# Tuning a nanobody against a Nevskia DUF4845 protein

The target was a DUF4845 domain-containing protein from Nevskia, possibly a single domain of it, and the binder was a 116-residue nanobody. All structures and binding effects described here came from computational prediction, not from experiments.

Target sequence: MNLRKAQLGLTLWSGLYLFGSLGFFALCAIKIGPLYLNEFQINRAVRDVAAQSSVVGSEVDVTAVRSSLQRRWDIDYLRQLEPRDIKVIRTTGGLFLSYDYDAEVSLFANIIVVARFKADIPLRAVPGG

Starting nanobody: QVQLVESGGGLVRTGGSLRLSCAASGSTLGFSRWKWYRQAPGLQREWIATIYVTGRISYASSVEGRFTGSRENEETVYLYLNNLEPEDTAVYYCEVYDYTTGTYYWGQGTQVTVSS

The predicted pose of the binder on its target:
């Protein structure tokens, strides 16, 4: 039993399978894609703020960082994560802006898709002295 | 029609504890993440915690370690307030996102007052 380019019968069954598969992936893209686009924008915004913020020794002005994040959120209309959910954490490798959130969307019926996005973005260190 | 009712607020001395609850009435089918906010007189509303549909909880830095959230079921969430300070005096609100309608629902708020 081999696949071959058949006129109507076999092409019809292959077409139904392909169309159904493409339809499902299109639905997923329309529903899930915006979550990834929003995460991409969030990641960029956090990286831009991290690049503009200075760490002197082990110190950072958290109020200034939060103000910059809020302005960025207001401009780009970012969703799923609030600027206040972003933490400044200290590690042995330095200070990081850290977020860890669950993005949610209804796929269909009572099915919800959850995508967890997590990142630790290093703050730019300013050499002591 | 969905309504949220916060309760459990009151007057407490510094260092005291309270348990706030938020209960939903109506259909909860599409409920996903829950959030707690507070608003002190004359100040902007401040985010406190998010309780995700997965059960994971994220806290604001100002309350981390002192406040603990939990979700009992699809209709009810709690916020445990510990080691309260006068700066925690505010009206506490809950919010829930309904992914089936794309709508946010808010409660009326409950007053928490911390006396020195």
């Amino acid at each position: 039993m081999n696949l071959r380019k058949a006129q109507l019968g076999l092409t019809l069954w292959s077409g139904l399978y392909l169309f159904g598969s493409l339809g499902f992936f299109a639905l997923c893209a329309i529903k899930i894609g915006p979550l990834y686009l929003n995460e991409f924008q969030i990641n960029r915004a956090v990286r831009d703020v991290a690049a503009q913020s200075s760490v002197v020794g082990s110190e950072v002005d958290v109020t200034a960082v939060r103000s910059s994040l809020q302005r960025r959120w207001d401009i780009d209309y970012l969703r799923q994560l609030e600027p206040r959910d972003i933490k400044v954490i200290r590690t042995t490798g330095g200070l990081f802006l850290s977020y860890d959130y669950d993005a949610e969307v209804s796929l269909f019926a009572n099915i919800i898709v959850v995508a967890r996005f997590k990142a630790d973005i290093p703050l730019r260190a300013v050499p002591g002295g | 029609q969905v309504q949220l009712v916060e309760s459990g607020g009151g007057l407490v001395r510094t260092g005291g504890s309270l348990r706030l609850s938020c209960a939903a009435s109506g259909s909860t089918l599409g409920f996903s993440r829950w959030k707690w906010y507070r608003q002190a007189p004359g100040l902007q509303r401040e985010w406190i915690a998010t309780i995700y549909v997965t059960g994971r909880i994220s806290y604001a830095s100002s309350v981390e370690g002192r406040f603990t959230g939990s979700r009992e079921n699809e209709e009810t969430v709690y916020l445990y307030l510990n080691n309260l300070e006068p700066e925690d005096t505010a009206v506490y609100y809950c919010e829930v996102y309904d992914y089936t309608t794309g709508t946010y629902y808010w409660g009326q708020g409950t007053q928490v007052t911390v006396s020195s």

Residues are numbered sequentially along each chain, not by an antibody scheme.

The starting nanobody lay against an acidic stretch of target strand. In CDR1, S32 hydrogen-bonded to the target's E104, while R33 and K35 formed salt bridges with its E104 and E82. In CDR2, Y52 rested on the target's Y101 and D102, and R56 paired with its D100 and D102. CDR3 placed Y99 against the target's S106 and I112, and framework residues reached its R84, D85 and K87. This design served as the first lead.

## Design 1: Y52L

The binder's Y52, which lay against the target's Y101 and D102, became leucine. Introduced into this binder, Y52L was a large predicted setback for binding. No reliable pose emerged, suggesting that a branched side chain could not replace the flat ring.

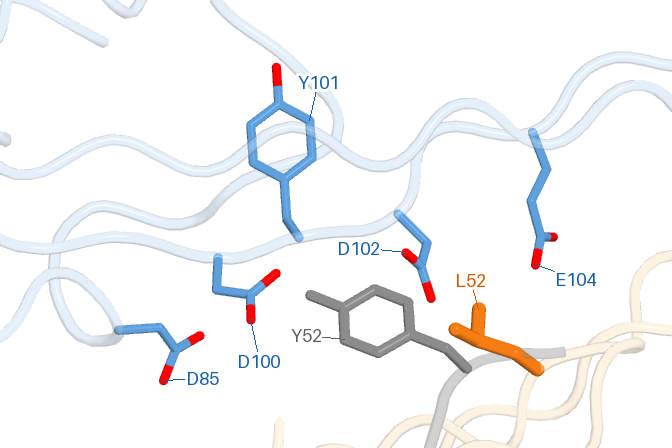
Y52L with target D100, Y101 and D102; in close-ups the old side chain is gray, the new one orange and target residues blue. Each close-up shows one of several predicted models, with close polar atoms joined by dashes; a bond that most other predictions lack is treated as absent in the text.

## Design 2: S58D

The binder's S58 only grazed the target's D85. For the S58D variant, binding was expected to be weaker than the current lead's. The complex could not be placed with confidence, perhaps because the added negative charge sat near the target's D85 and D100.

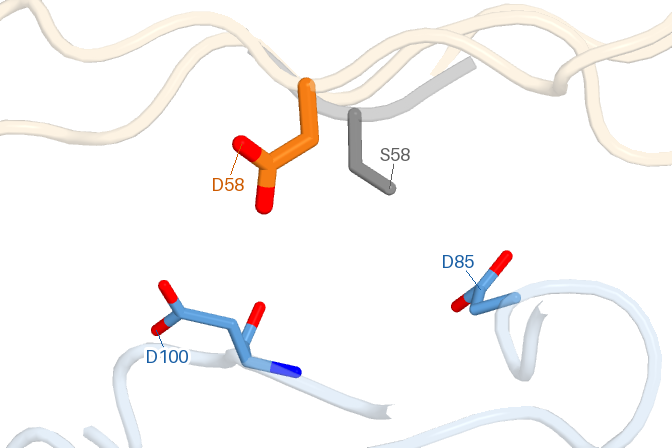
S58D with target D85 and D100.

## Design 3: F31L+S58T+Y99H

The binder's F31 had no lasting contact, S58 grazed the target's D85, and Y99 lay on its S106 and I112. Relative to the current lead, these changes seemed to favor complex formation in the prediction. H99 kept tyrosine's partners and added the target's N110, T58 brushed its D100, and L31 made no steady contact. The binder's V53 lost its hold on the target's E104. Histidine may have suited this partly polar patch, but no change was tested alone. This design became the current lead.

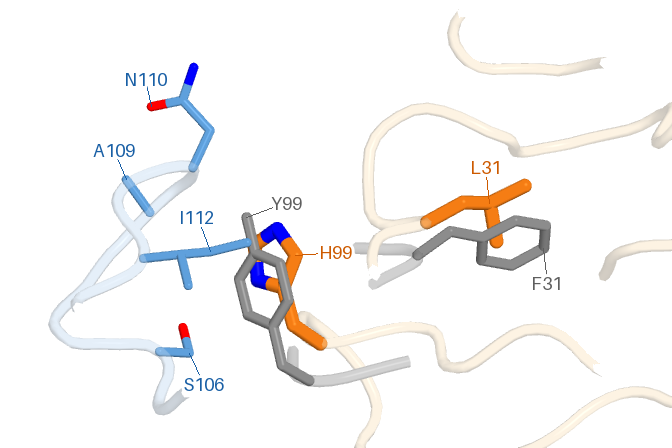
Y99H and F31L with target S106, A109, N110 and I112.

## Design 4: S32N+H99V

The binder's S32 hydrogen-bonded to the target's E104, and H99 touched its S106, N110 and I112. Applied to this binder, S32N+H99V was predicted to be detrimental to binding. N32 lost the hydrogen bond, while V99 packed along the target's E104 to S106 and I112. Either the lost bond or the missing histidine ring could have been responsible.

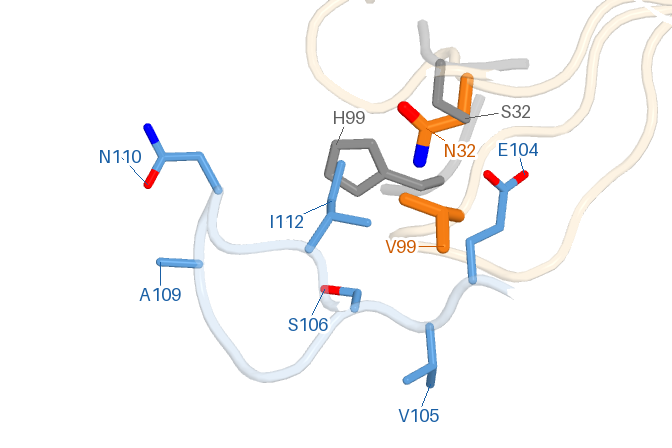
H99V and S32N with target E104, V105, S106 and I112.

## Design 5: T58K

The binder's T58 lightly touched the target's D100. With T58K, the modelled binder held the target about as firmly. K58 packed on the target's D85 and hydrogen-bonded to its D100 backbone, but approached its positive K87, and the binder's R56 stopped packing on D100. Gains and costs may have cancelled, and T58 stayed.

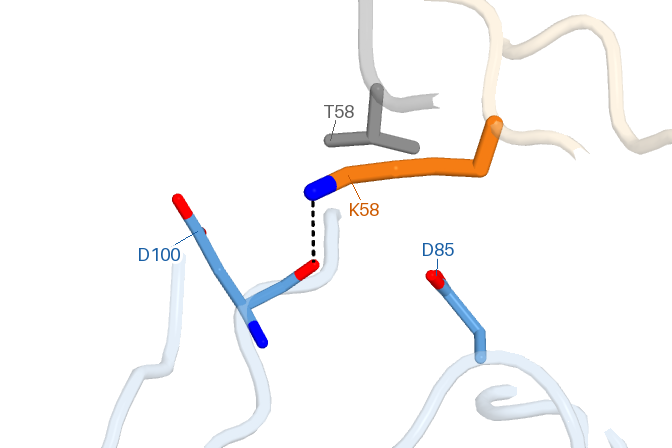
T58K with target D85 and D100.

## Design 6: S32P+Y52L

The binder's S32 bonded to the target's E104, and Y52 rested on its Y101 and D102. Together, the changes were a major setback for predicted binding. No dependable pose was found. Y52L had done the same alone, so this revealed little about proline.

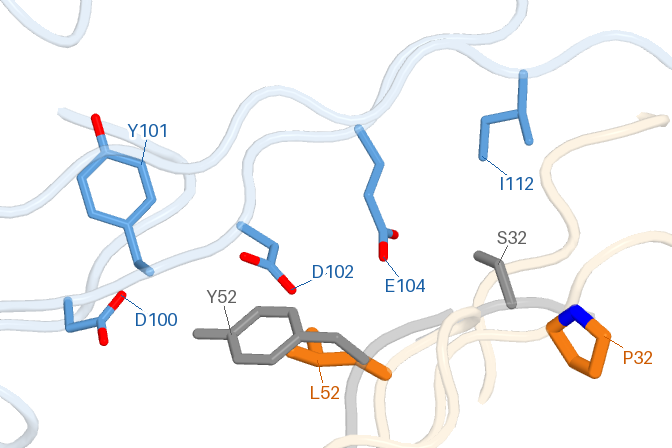
Y52L and S32P with target Y101, D102 and E104.

## Design 7: S32P+Y59N+Y97N

Besides the binder's S32 bond to the target's E104, this design involved Y59, whose backbone bonded to the target's K87, and Y97, which skimmed E104. Binding was expected to be weaker than the current lead's. N59 kept the backbone bond, but P32 and N97 made no steady contact. The pose shifted: the binder's V53 and H99 engaged the target's E104, while H99 left its S106 and N110, and R56 lost its bond to the D100 backbone. That shift plausibly cost more than it gained.

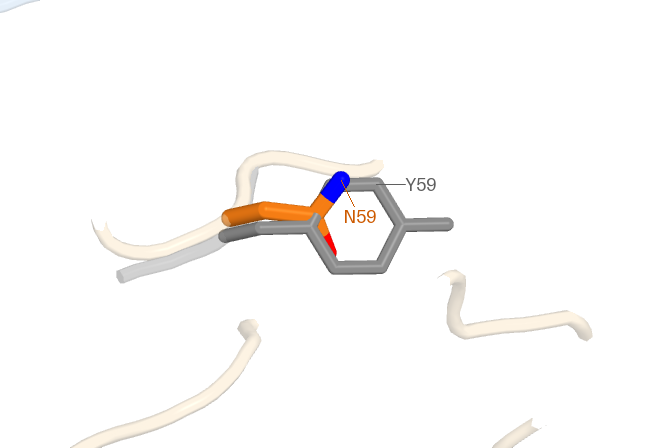
Y59N, with no target residue near enough to draw.

## Design 8: S32L+Y52I+Y59W

The binder's S32, Y52 and Y59 contacted the target's E104, its Y101 and D102, and its K87, respectively. Relative to the current lead, the changes were computed to strongly disfavor complex formation. No credible pose remained. Losing the ring at position 52 was a likely contributor, though it was not isolated.

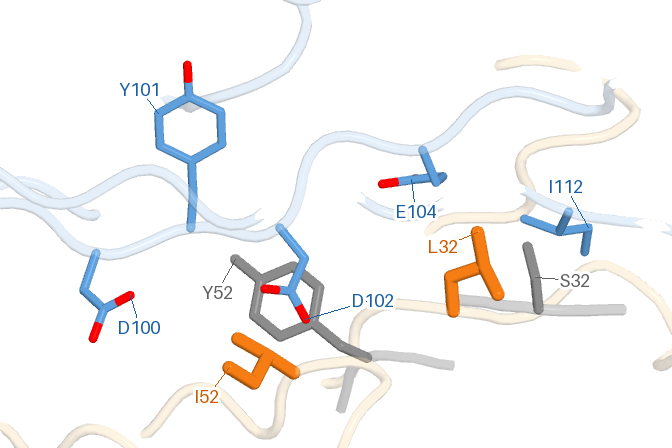
Y52I and S32L with target Y101, D102 and E104.

## Design 9: R33G+Y52N+Y104S

The binder's R33 formed a salt bridge with the target's E104, Y52 lay on its Y101 and D102, and the binder's Y104 brushed its R79. The combination was predicted to be highly detrimental to binding. The pose became uncertain, probably because a charge pair and a packing surface disappeared together.

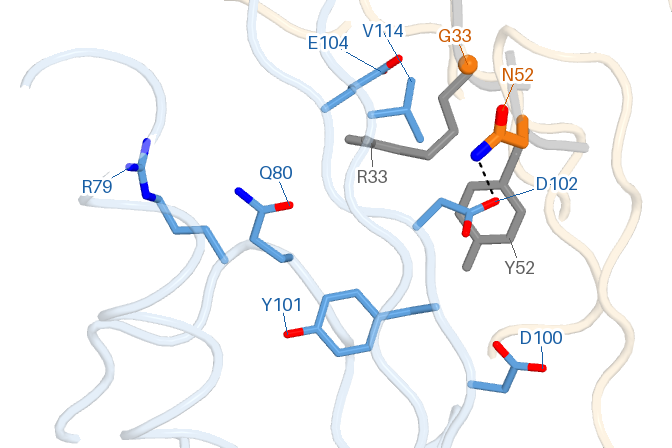
Y52N and R33G with target R79, Y101, D102 and E104.

## Design 10: Y52R

The binder's Y52, on the target's Y101 and D102, became arginine. With Y52R, the modelled binder held the target far less firmly. No convincing pose was obtained, so a positive charge apparently could not replace the ring, even beside acidic residues.

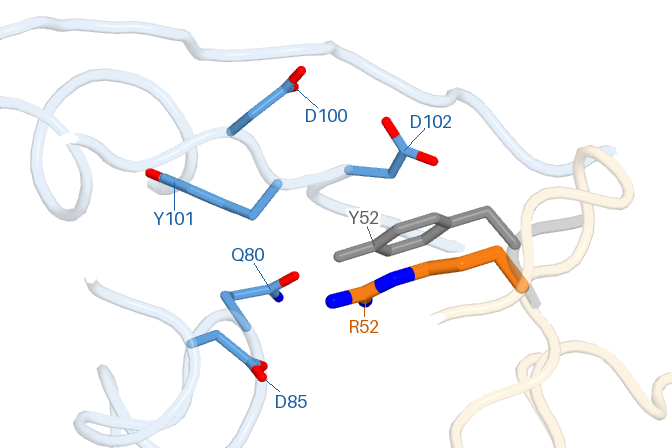
Y52R with target D100, Y101 and D102.

## Design 11: S32G+G102E

The binder's S32 hydrogen-bonded to the target's E104, while its own G102 had no steady contact. Introduced into this binder, S32G+G102E was a predicted improvement for binding. G32 only grazed the target and E102 made no lasting contact. However, the binder's V53 regained packing and a backbone bond with the target's E104, and H99 bonded to E104 while leaving N110. Glycine may have made room around that glutamate, though the two changes were not separated. This design became the current lead.

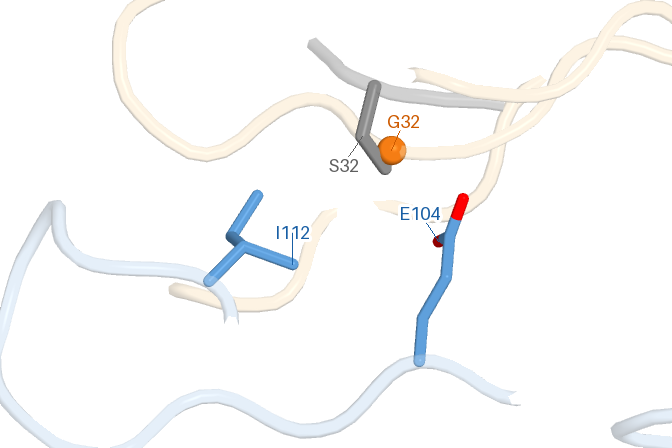
S32G with target E104 and I112.

## Design 12: V53G

The binder's V53 packed on the target's E104 and bonded to it through the backbone. For the V53G variant, binding was expected to be weaker than the current lead's. The backbone bond survived but the packing vanished, suggesting that the valine side chain itself contributed.

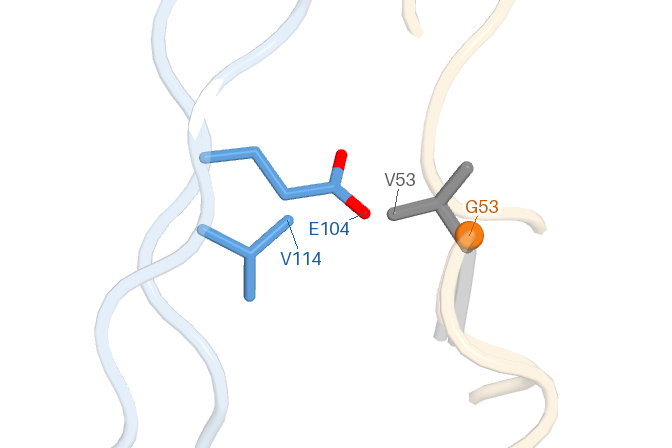
V53G with target E104 and V114.

## Design 13: G32E+K35Y

The binder's G32 skimmed the target's E104 and I112, and K35 formed a salt bridge with its E82. Relative to the current lead, the pair seemed to strongly disfavor the modelled complex. E32 put a negative charge beside the target's E104, and the binder's H99 lost its contacts there. Y35 still touched E82 but could not form a salt bridge. Both changes probably worsened the charge match.

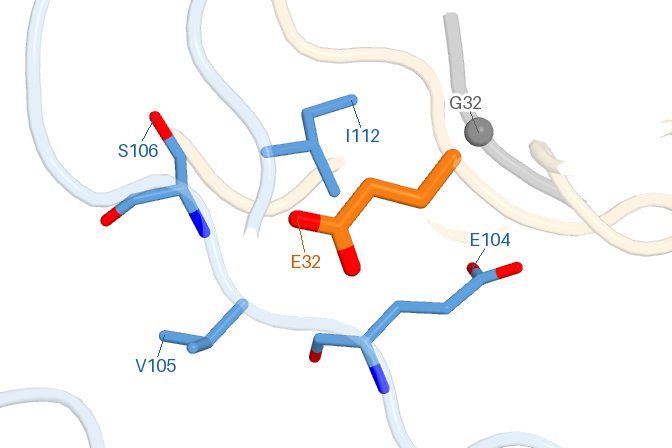
G32E with target E104, V105, S106 and I112.

## Design 14: K35N+Y52E+H99L

The binder's K35 paired with the target's E82, Y52 lay on its Y101 and D102, and H99 bonded to its E104. These changes were predicted to be detrimental to binding. N35 lost the salt bridge, E52 sat near the target's like-charged D102 and E104, and L99 kept the packing without the hydrogen bond. New contacts from the binder's R33 to the target's Q80 apparently did not compensate.

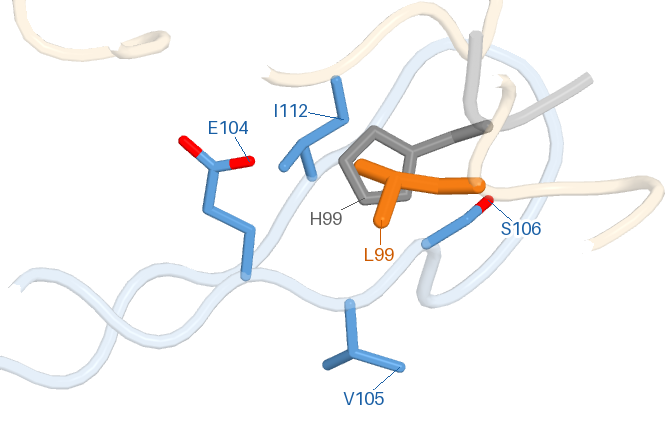
H99L with target E104, V105, S106 and I112.

## Design 15: G30Y+Y52R+Y104F

The binder's G30 and Y104 grazed the target's I112 and R79, respectively, and Y52 rested on its Y101 and D102. With these changes, the binder was predicted to hold the target much less firmly. Yet Y30 reached the target's A109 and N110, F104 packed on its R79, and R52 formed a salt bridge with its D102. R52 also bonded to the target's D100 backbone while the binder's R56 lost that bond, so the two arginines may have competed.

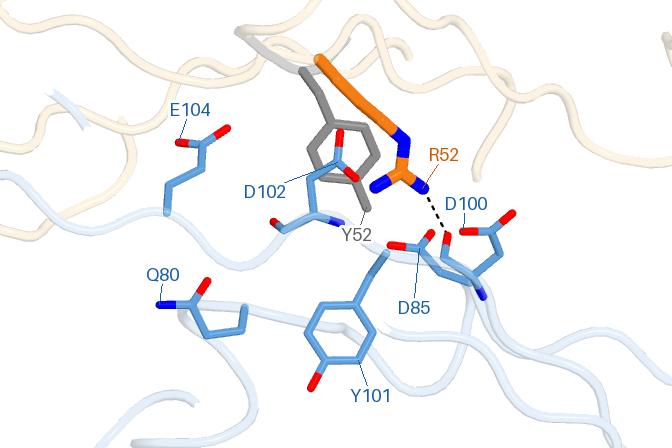
Y52R with target D100, Y101 and D102.

## Design 16: G32L+K35Q+Y52H

The binder's G32 brushed the target's E104 and I112, K35 paired with its E82, and Y52 lay on its Y101 and D102. The trio was a large computed setback for binding. No trustworthy pose emerged. Crowding at 32, lost charge at 35 and a smaller ring at 52 were all possible causes.

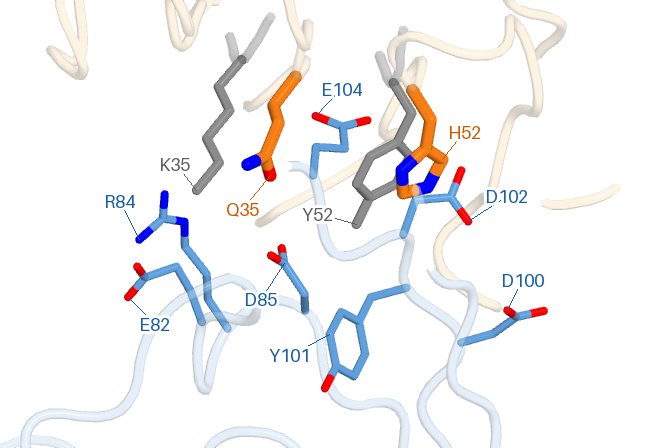
Y52H and K35Q with target E82, Y101 and D102.

## Design 17: W34R

The binder's W34 had no steady contact with the target. For the W34R variant, binding was expected to be stronger than the current lead's. R34 made no steady contact either, and the binder's V53 lost its backbone bond to the target's E104, so the contacts did not explain the gain. W34R was carried forward.

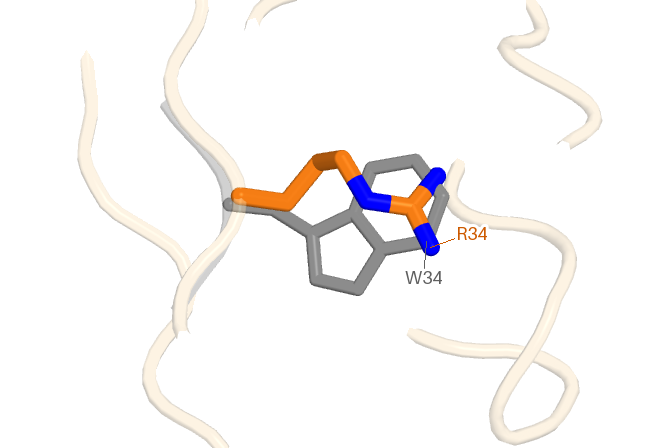
W34R, with no target residue near enough to draw.

## The best design and what this target wants

The best design carried F31L+S32G+W34R+S58T+Y99H+G102E. Its predicted binding was far better than the starting nanobody's, although confidence in the interface was only moderate.

Final nanobody: QVQLVESGGGLVRTGGSLRLSCAASGSTLGLGRRKWYRQAPGLQREWIATIYVTGRITYASSVEGRFTGSRENEETVYLYLNNLEPEDTAVYYCEVYDHTTETYYWGQGTQVTVSS

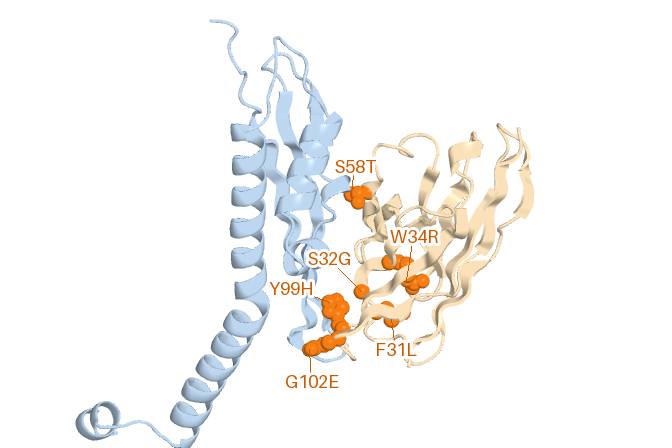
The final complex, with the target pale blue, the binder pale orange and changed side chains as orange spheres.

The predictions favored a binder that met the target's acidic residues with positive side chains: R33 for E104, K35 for E82, and R56 for D100 and D102. The binder's T54 and T58 added hydrogen bonds to the target's D102 and D85, and its E64 paired with the target's K87. Of these positions, 54, 56 and 64 were never varied, and 33 and 35 changed only in combinations.

The clearest preference was for tyrosine at binder position 52, against the target's Y101 and D102, since every design replacing it fared worse. Around the target's E104, the predictions favored valine at 53 for packing and, less certainly, glycine at 32 and histidine at 99 for both packing and hydrogen bonding. Arginine at 34 was favored for unexplained reasons.

The predictions argued against removing the ring at 52, stripping the side chain from 53, or placing acidic residues at 32, 52 or 58, beside the target's own negative charges. Extra contacts alone did not guarantee better predicted binding.